# An antibody Fv against a DUF2019 domain-containing protein

The surface covered by this antibody Fv lay on a DUF2019 domain-containing protein from Negativicutes. It was mostly helical, with a few loop residues, and it mixed aromatic and aliphatic side chains with amides and charges of both signs.

Target sequence: MRALEQILEEFVEACLKQEDSLKRGDSKTGNKQYRIINDIRRDLKANPKYGIEKLIPFLEHSSANVRLNTAFCLIPLLPEQARNVLAIVAAGRGAVAFNAKMTLSEWEKGNLKFD

Starting Fv: VH: EVQLVESGGGLVQPGGSLRLSCAASGFTFSIFKMNWVRQAPGKGLEWVGEILNNFFGGTTHYAESVKGRFTISRDDSKNSLYLQMNSLKTEDTAVYYCARLLDFPFDDDNEDYYKSPWGQGTTVTVSS VL: DIVMTQTPLSLSVTPGQPASISCKSSQSLLSELGSDELNWVLQKPGQSPQRLIYEASNRDSGVPDRFSGSGSGTDFTLKISRVEAEDVGVYYCMQSRKSYTFGQGTKLEIK

Structure prediction before any mutation:
């Protein structure tokens, strides 16, 4: 049985690898990290009491891409907090800020999936 | 200089297939979502679909008129966007444009991120 | 689906005179970030389309200041303060709030 600490470490690692893949233009690696992040989100969501809530401390993580992916995952539970974090990341620079802006746009379009 | 160049248009019979390509240059292709837009002869512009960047897993969305028949893909290593068109109908006759329709300001040093470039288009004719 | 309705569908304008094009959406285009996701696109004869205005009122780089966009929510207007011969073509509004939808187009002609 995979420990929660290990799941959280895998989440952060996937977010960091995803950011690196964007810098390199490596869509295969990036798409893999997207799937890993979503699998972890679904695994935590399957524990309805406090599964996805275990990501909340990462809203203040030092990495902007970790904060971005954390906010994305928490949209169904904490939409106002998620929106605020996304807006702050979007105000920054570079590809992560651009992706935060795109996340807000896709959210407004109803294109985000949380199943 | 930001450029989008479409290719692969031609004459095809109803029920046939065709694959369009779009070569991008002058910007960081991999971070942008990309779009296909078409224009039937003498008609207005119609959005066909989009493909998101790899942060979103390359997710695609389509206009209802093409859903299930058209497939958008991208190859970021080649800065290329593709449109696979299957089960073509005469109503699909159009000039097809690739375009970057939506840009967000995020980098003060690169004005090109504030532009919305369109290609010159490639013509698809579906006729018996 | 968001329906975009342009009026008029055709304009004939004497050079130096103003022109005004209305665009109405079936739903509000105001985003959660406080900007209206309405764009104006011009297609000149024999050319590919080009964006003129984004977020209702912001001109793209290189667009003359005689072009101005205004409006919010569901009602938007493109104005040309003094029409020139190079302004001929078809003007489309395009919403980017939910997918993308173009208006029917407004053909601008001189005379």
């Amino acid at each position: 049985m995979r420990a929660l600490e290990q799941i959280l470490e895998e989440f952060v690692e996937a977010c960091l690898k995803q950011e690196d893949s964007l810098k390199r233009g490596d869509s295969k690696t990036g798409n893999k990290q997207y799937r890993i992040i979503n699998d972890i989100r679904r695994d935590l969501k399957a524990n309805p009491k406090y599964g996805i809530e275990k990501l909340i401390p990462f809203l203040e993580h030092s990495s902007a891409n970790v904060r971005l992916n954390t906010a994305f995952c928490l949209i169904p539970l904490l939409p106002e907090q998620a929106r605020n974090v996304l807006a702050i990341v979007a105000a920054g620079r570079g590809a992560v800020a651009f992706n935060a802006k795109m996340t807000l746009s896709e959210w407004e379009k109803g294109n985000l999936k949380f199943d | 200089e930001v450029q989008l160049v479409e290719s692969g248009g031609g004459l095809v019979q109803p029920g046939g297939s065709l694959r369009l390509s779009c070569a991008a240059s002058g910007f960081t292709f991999s971070i942008f979502k990309m779009n296909w837009v078409r224009q039937a002869p003498g008609k207005g512009l119609e959005w066909v679909g989009e493909i998101l960047n790899n942060f979103f897993g390359g997710t695609t969305h389509y206009a209802e008129s093409v859903k299930g028949r058209f497939t958008i893909s991208r190859d970021d290593s080649k800065n290329s966007l593709y449109l696979q068109m299957n089960s073509l109908k005469t109503e699909d006759t159009a000039v097809y444009y690739c375009a970057r329709l939506l840009d967000f300001p995020f980098d003060d040093d690169n004005e090109d991120y504030y532009k919305s470039p369109w290609g010159q288009g490639t013509t698809v004719t579906v006729s018996s | 689906d968001i329906v975009m309705t342009q009026t008029p569908l055709s304009l004939s304008v004497t050079p130096g005179q103003p022109a005004s094009i209305s665009c109405k959406s079936s739903q509000s285009l105001l985003s959660e970030l406080g900007s209206d996701e309405l764009n104006w696109v011009l297609q000149k004869p024999g050319q590919s389309p080009q964006r003129l205005i984004y977020e209702a009122s912001n001109r793209d780089s290189g667009v003359p200041d005689r072009f101005s966009g205004s409006g919010s929510g569901t009602d938007f207007t493109l104005k040309i303060s003094r029409v020139e011969a190079e302004d001929v073509g078809v003007y489309y509004c395009m919403q980017s709030r939910k997918s993308y939808t173009f208006g029917q187009g407004t053909k601008l002609e001189i005379k």

The structures were computed, as was every verdict on whether a mutation strengthened, weakened or preserved binding; nothing was measured. Each round mutated the best design so far, called the incumbent, and was compared with it. Binder residues carry the prefix VH or VL, and unprefixed residues belong to the target. Numbering runs sequentially along each chain and follows no antibody scheme.

In the starting model, VH F55 of CDR-H2 rested against Q18, L68, N69 and N99, and VH F56 against M102, T103 and E106. In CDR-H3, VH F104 and VH F106 both met F98 and K101. The light chain's contacts centered on E108.

## CDR-L1 and the tip of CDR-H2

Round 1 made the VL S31Y variant, which was predicted to associate about as readily as the starting design. The serine, in CDR-L1, had only grazed E108, whereas the tyrosine lay against it. However, neighboring VL E32 lost its packing and backbone hydrogen bond with that same glutamate, so one contact seemed to have been traded for another. The starting design remained the incumbent.

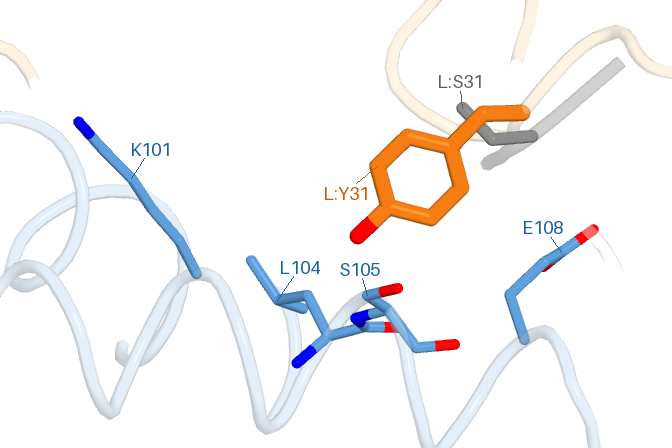
VL S31Y near K101, L104, S105 and E108, with the old side chain in gray, the new one in orange and target residues in blue. In every panel, a dashed line is a polar contact in that particular model; only those that persist from model to model count as bonds in the text.

Round 2 tried VH G58Y: a far better binder by prediction. With no side chain, this CDR-H2 glycine had scarcely reached N31. The tyrosine packed against N31 and hydrogen-bonded to it, while VH N54 left S27 and formed its own hydrogen bond to N31. An asparagine amide can both donate and accept hydrogen bonds, and engaging it probably accounted for the gain. The mutation was carried forward.

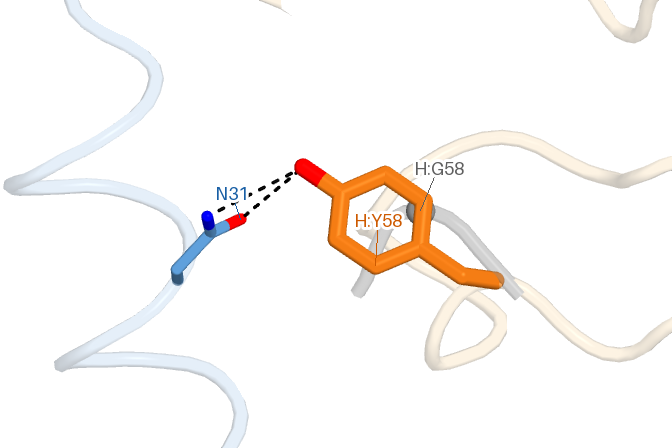
VH G58Y beside the target's N31.

Round 3 introduced VH F56P, and computed affinity fell far below the incumbent's. The phenylalanine had by then lain across F72, M102, T103 and L112, a largely nonpolar patch. Proline reached none of these and merely brushed Y34, and adjacent VH F55 came away from Q18 and N69. Besides removing the aromatic ring, proline restricts the backbone, which may explain why its neighbor was disturbed too. The variant was dropped.

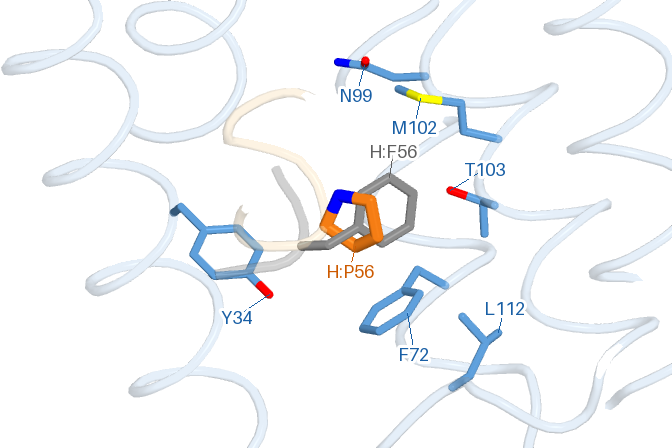
VH F56P among the target's Y34, F72, M102, T103 and L112.

In round 4, VH F56R with VH Y58W was a predicted loss for binding. Of the nonpolar patch, the arginine retained only F72. The tryptophan still leaned on N31 but lacked the tyrosine's hydrogen bond. New contacts from VH Y113 to A95 and from VH N53 to M102 did not make up the difference. The charge on a greasy surface, the missing hydroxyl or both could have been responsible, and neither mutation was kept.

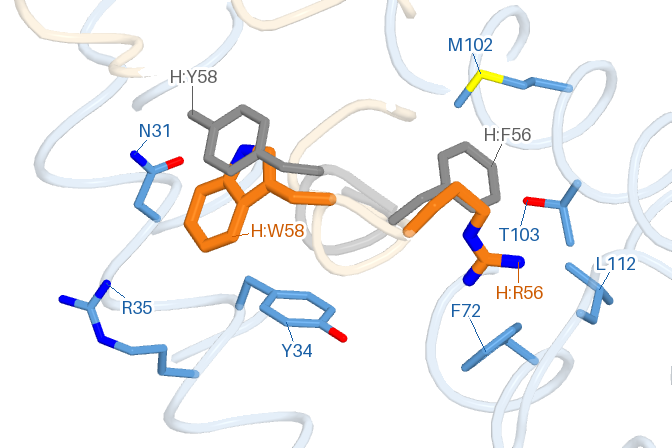
VH F56R and VH Y58W with the target's N31, F72, M102, T103 and L112.

## The surface around the target's F98, N99 and M102

Round 5 produced the VH F106I variant, which was expected to associate more readily than the incumbent. This CDR-H3 phenylalanine had touched A97, F98 and K101, while the isoleucine touched only F98. A smaller, branched hydrophobe may have fitted more comfortably beside the target's ring, but the contacts alone did not explain the improvement. The variant became the incumbent.

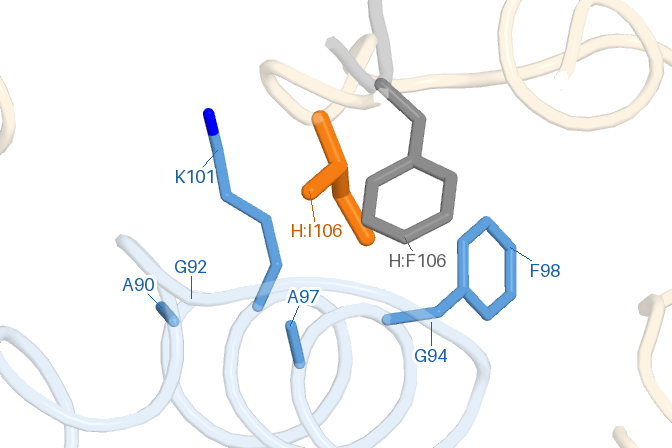
VH F106I near the target's G94, A97, F98 and K101.

Round 6 paired VH K33Q with VH F104Q: essentially no change in modelled binding. In CDR-H1, VH Q33 preserved the lysine's contact with M102 without holding a positive charge near K109. In CDR-H3, VH Q104 stayed on F98, gave up K101 and M102, and hydrogen-bonded to the backbone of G92. Elsewhere, VL E55 gained a salt bridge with K101. Better polar interactions may have offset the lost packing, though the two mutations were not tested separately. The incumbent stood.

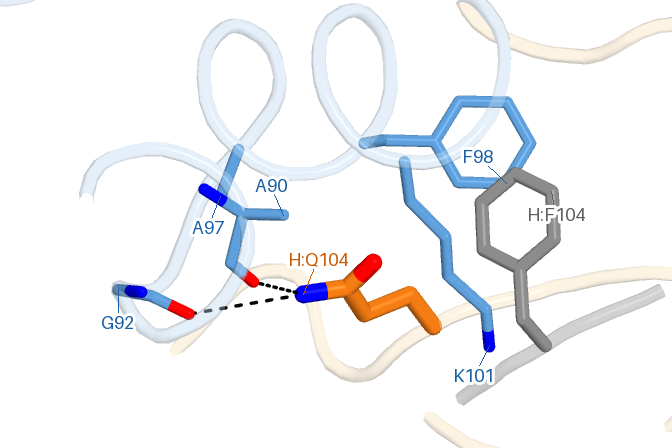
VH F104Q near the target's G92, F98 and K101, with the old binder laid onto the new pose.

Round 7 combined VH L52Y and VH D109E, and predicted affinity was greatly diminished. In CDR-H2, the leucine had contacted M102 and E106; the tyrosine added a hydrogen bond to E106 but left M102. In CDR-H3, the aspartate had formed a salt bridge with R93, which the longer glutamate hardly touched despite carrying the same charge. VH N54 and VH Y58 also lost their hydrogen bonds to N31, suggesting that CDR-H2 had shifted. The damage could not be assigned to either mutation alone, and both were discarded.

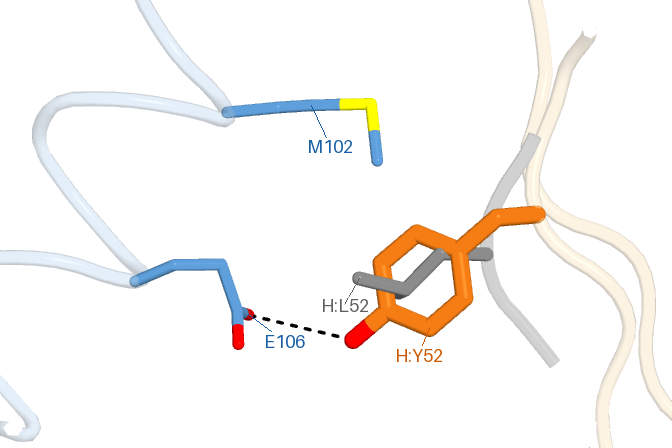
VH L52Y beside the target's M102 and E106.

In round 8, VH F55M was a large loss for computed binding. The phenylalanine had nestled among Q18, L68, N69 and N99, whereas the methionine lay against Y34 and F72. A flat, rigid ring probably suited that site of leucine and amide side chains in a way that a flexible chain could not, however hydrophobic. A salt bridge gained between VH K33 and E106 did not rescue the variant, so VH F55 stayed.

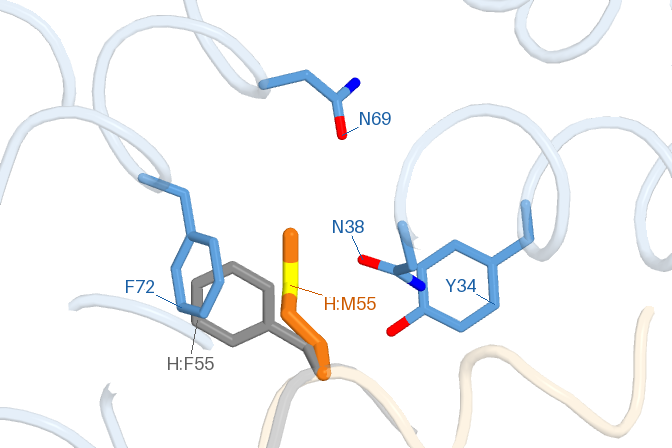
VH F55M near the target's Y34, N38, N69 and F72, with the old binder superposed on the new pose.

## CDR-L1 near the target's L104, and the heavy-chain loops

Round 9 made a variant carrying VL E32I and VL S96G, which was predicted to associate more readily than the incumbent. The CDR-L1 glutamate had formed a salt bridge with R83 but also sat close to the like-charged E108. Isoleucine gave up the bridge, preserved the packing and backbone hydrogen bond with E108, and reached L104. VL residue 96 only skimmed K109, whether serine or glycine, and VH I106 picked up G94. Exchanging charge repulsion for nonpolar contact was a plausible explanation, although a contribution from the glycine could not be excluded. Both mutations were carried forward.

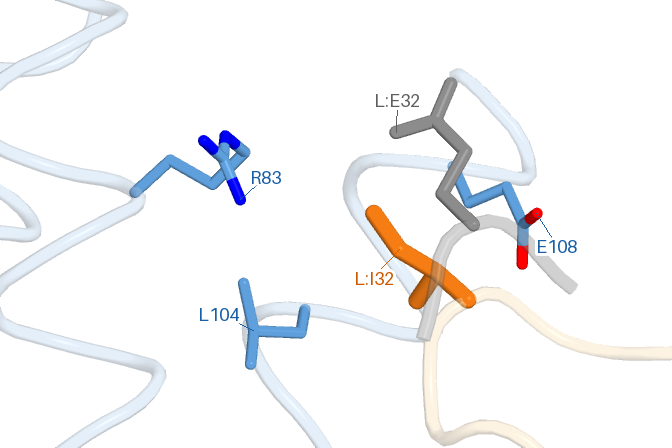
VL E32I with the target's R83, L104 and E108.

Round 10 tested VH F55Y: a worse binder, as modelled. The phenylalanine now touched F72 as well as Q18, L68, N69 and N99. Tyrosine lost N69 and F72, and VH F56 also slipped off F72. The site apparently could not take an added hydroxyl without both rings moving. The incumbent was unchanged.

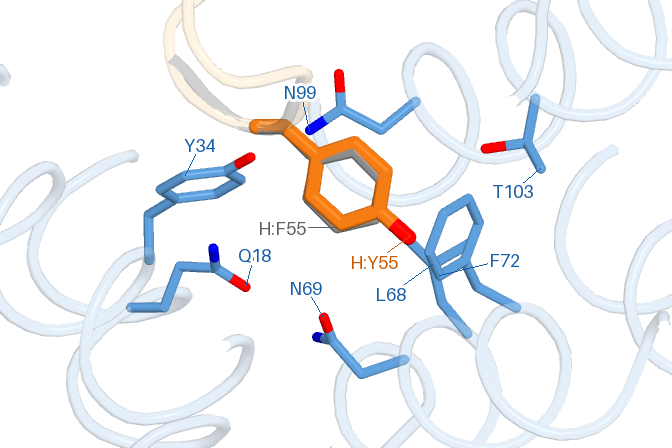
VH F55Y among the target's Q18, L68, N69, F72 and N99.

Round 11 introduced VH D103Q, which roughly retained the incumbent's predicted affinity. The CDR-H3 aspartate's salt bridge with K109 gave way to a hydrogen bond from glutamine to S105. Charged groups pay a price for shedding water, so the bridge may have been worth little more than the neutral bond that replaced it. The mutation was not adopted.

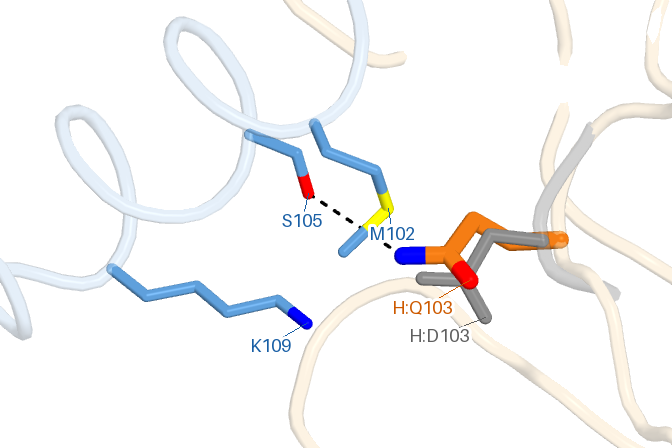
VH D103Q near the target's M102, S105 and K109.

In round 12, VH F55W was a loss for predicted binding. Tryptophan maintained the phenylalanine's contacts with L68, N69, F72 and N99, and exchanged packing against Q18 for a hydrogen bond to it. As with tyrosine, however, VH F56 lost F72. Both larger aromatics therefore seemed to fit at their neighbor's expense, and the phenylalanine was retained.

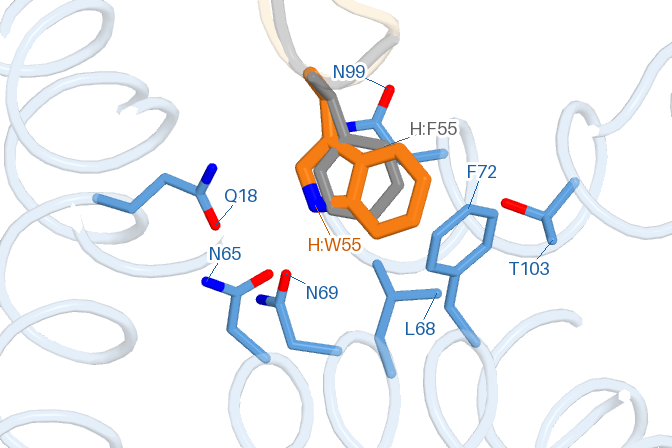
VH F55W among the target's Q18, L68, N69, F72 and N99.

Round 13 gave the VL L33W variant, expected to associate about as readily as the incumbent. The CDR-L1 leucine had rested on K101 and L104, and tryptophan extended this to S105. Meanwhile VH I106 and VH D107 lost contacts with the target loop holding R93 and G94, although VH D108 gained a hydrogen bond to the G94 backbone. These changes may have cancelled out, and the incumbent stayed.

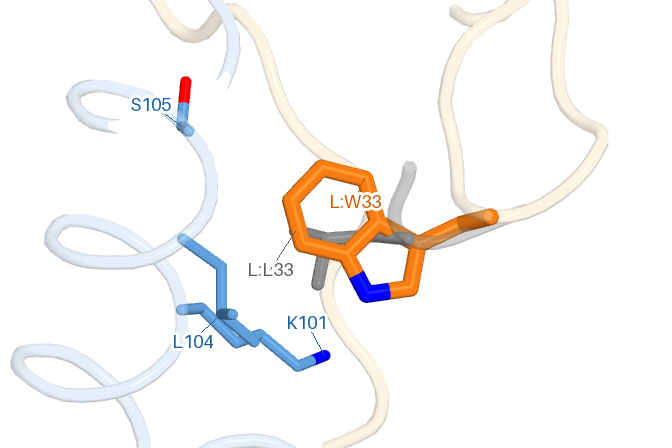
VL L33W beside the target's K101, L104 and S105.

Round 14 paired VH F56L with VL S31R: a worse binder by computation. The leucine held on to F72 and M102 but exchanged T103 for E106, and VH F55 lost F72. Where the serine had hardly reached E108, the arginine formed a salt bridge with it and a hydrogen bond to S105. Poorer packing in CDR-H2 may have outweighed these polar gains, although neither mutation was isolated. Both were dropped.

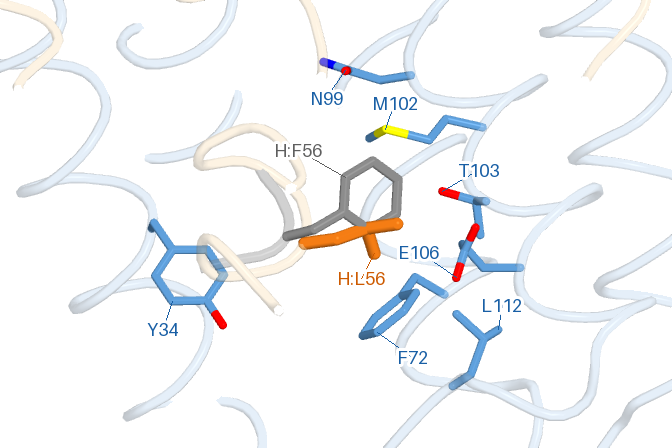
VH F56L near the target's F72, M102, T103 and E106.

## The whole interface

The best design was the incumbent from round 9, carrying VH G58Y, VH F106I, VL E32I and VL S96G. It was predicted to bind far better than the starting Fv.

Final Fv: VH: EVQLVESGGGLVQPGGSLRLSCAASGFTFSIFKMNWVRQAPGKGLEWVGEILNNFFGYTTHYAESVKGRFTISRDDSKNSLYLQMNSLKTEDTAVYYCARLLDFPIDDDNEDYYKSPWGQGTTVTVSS VL: DIVMTQTPLSLSVTPGQPASISCKSSQSLLSILGSDELNWVLQKPGQSPQRLIYEASNRDSGVPDRFSGSGSGTDFTLKISRVEAEDVGVYYCMQGRKSYTFGQGTKLEIK

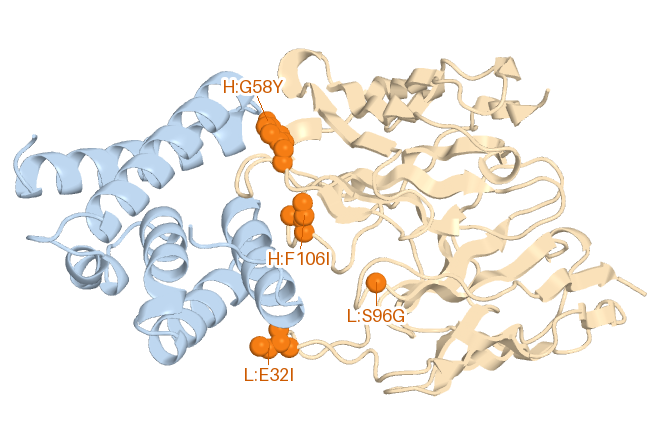
The final complex, with the target in pale blue, the binder in pale orange and side chains that differ from the start as orange spheres.

The predictions favored a binder anchored by CDR-H2, with VH F55 among Q18, L68, N69, F72 and N99, and VH F56 across F72, M102 and T103. Beside them, they favored tyrosine at VH 58, able both to pack against N31 and to hydrogen-bond with it. Isoleucine was preferred to phenylalanine at VH 106, next to F98. Isoleucine at VL 32, against L104 and E108, was also favored, though only tested together with glycine at VL 96. Salt bridges from VH D107 and VH D109 to R93, and from VL R97 to E108, accompanied this packing.

The models tolerated tyrosine at VL 31, tryptophan at VL 33, glutamine at VH 103 and paired glutamines at VH 33 and VH 104, without clear benefit. They argued against a flexible or larger side chain at VH 55, against every variant that removed the aromatic ring at VH 56, and against the combination of VH L52Y and VH D109E. Overall, they favored adding contacts only while the two CDR-H2 phenylalanines and the hydrogen bonds to N31 stayed in place.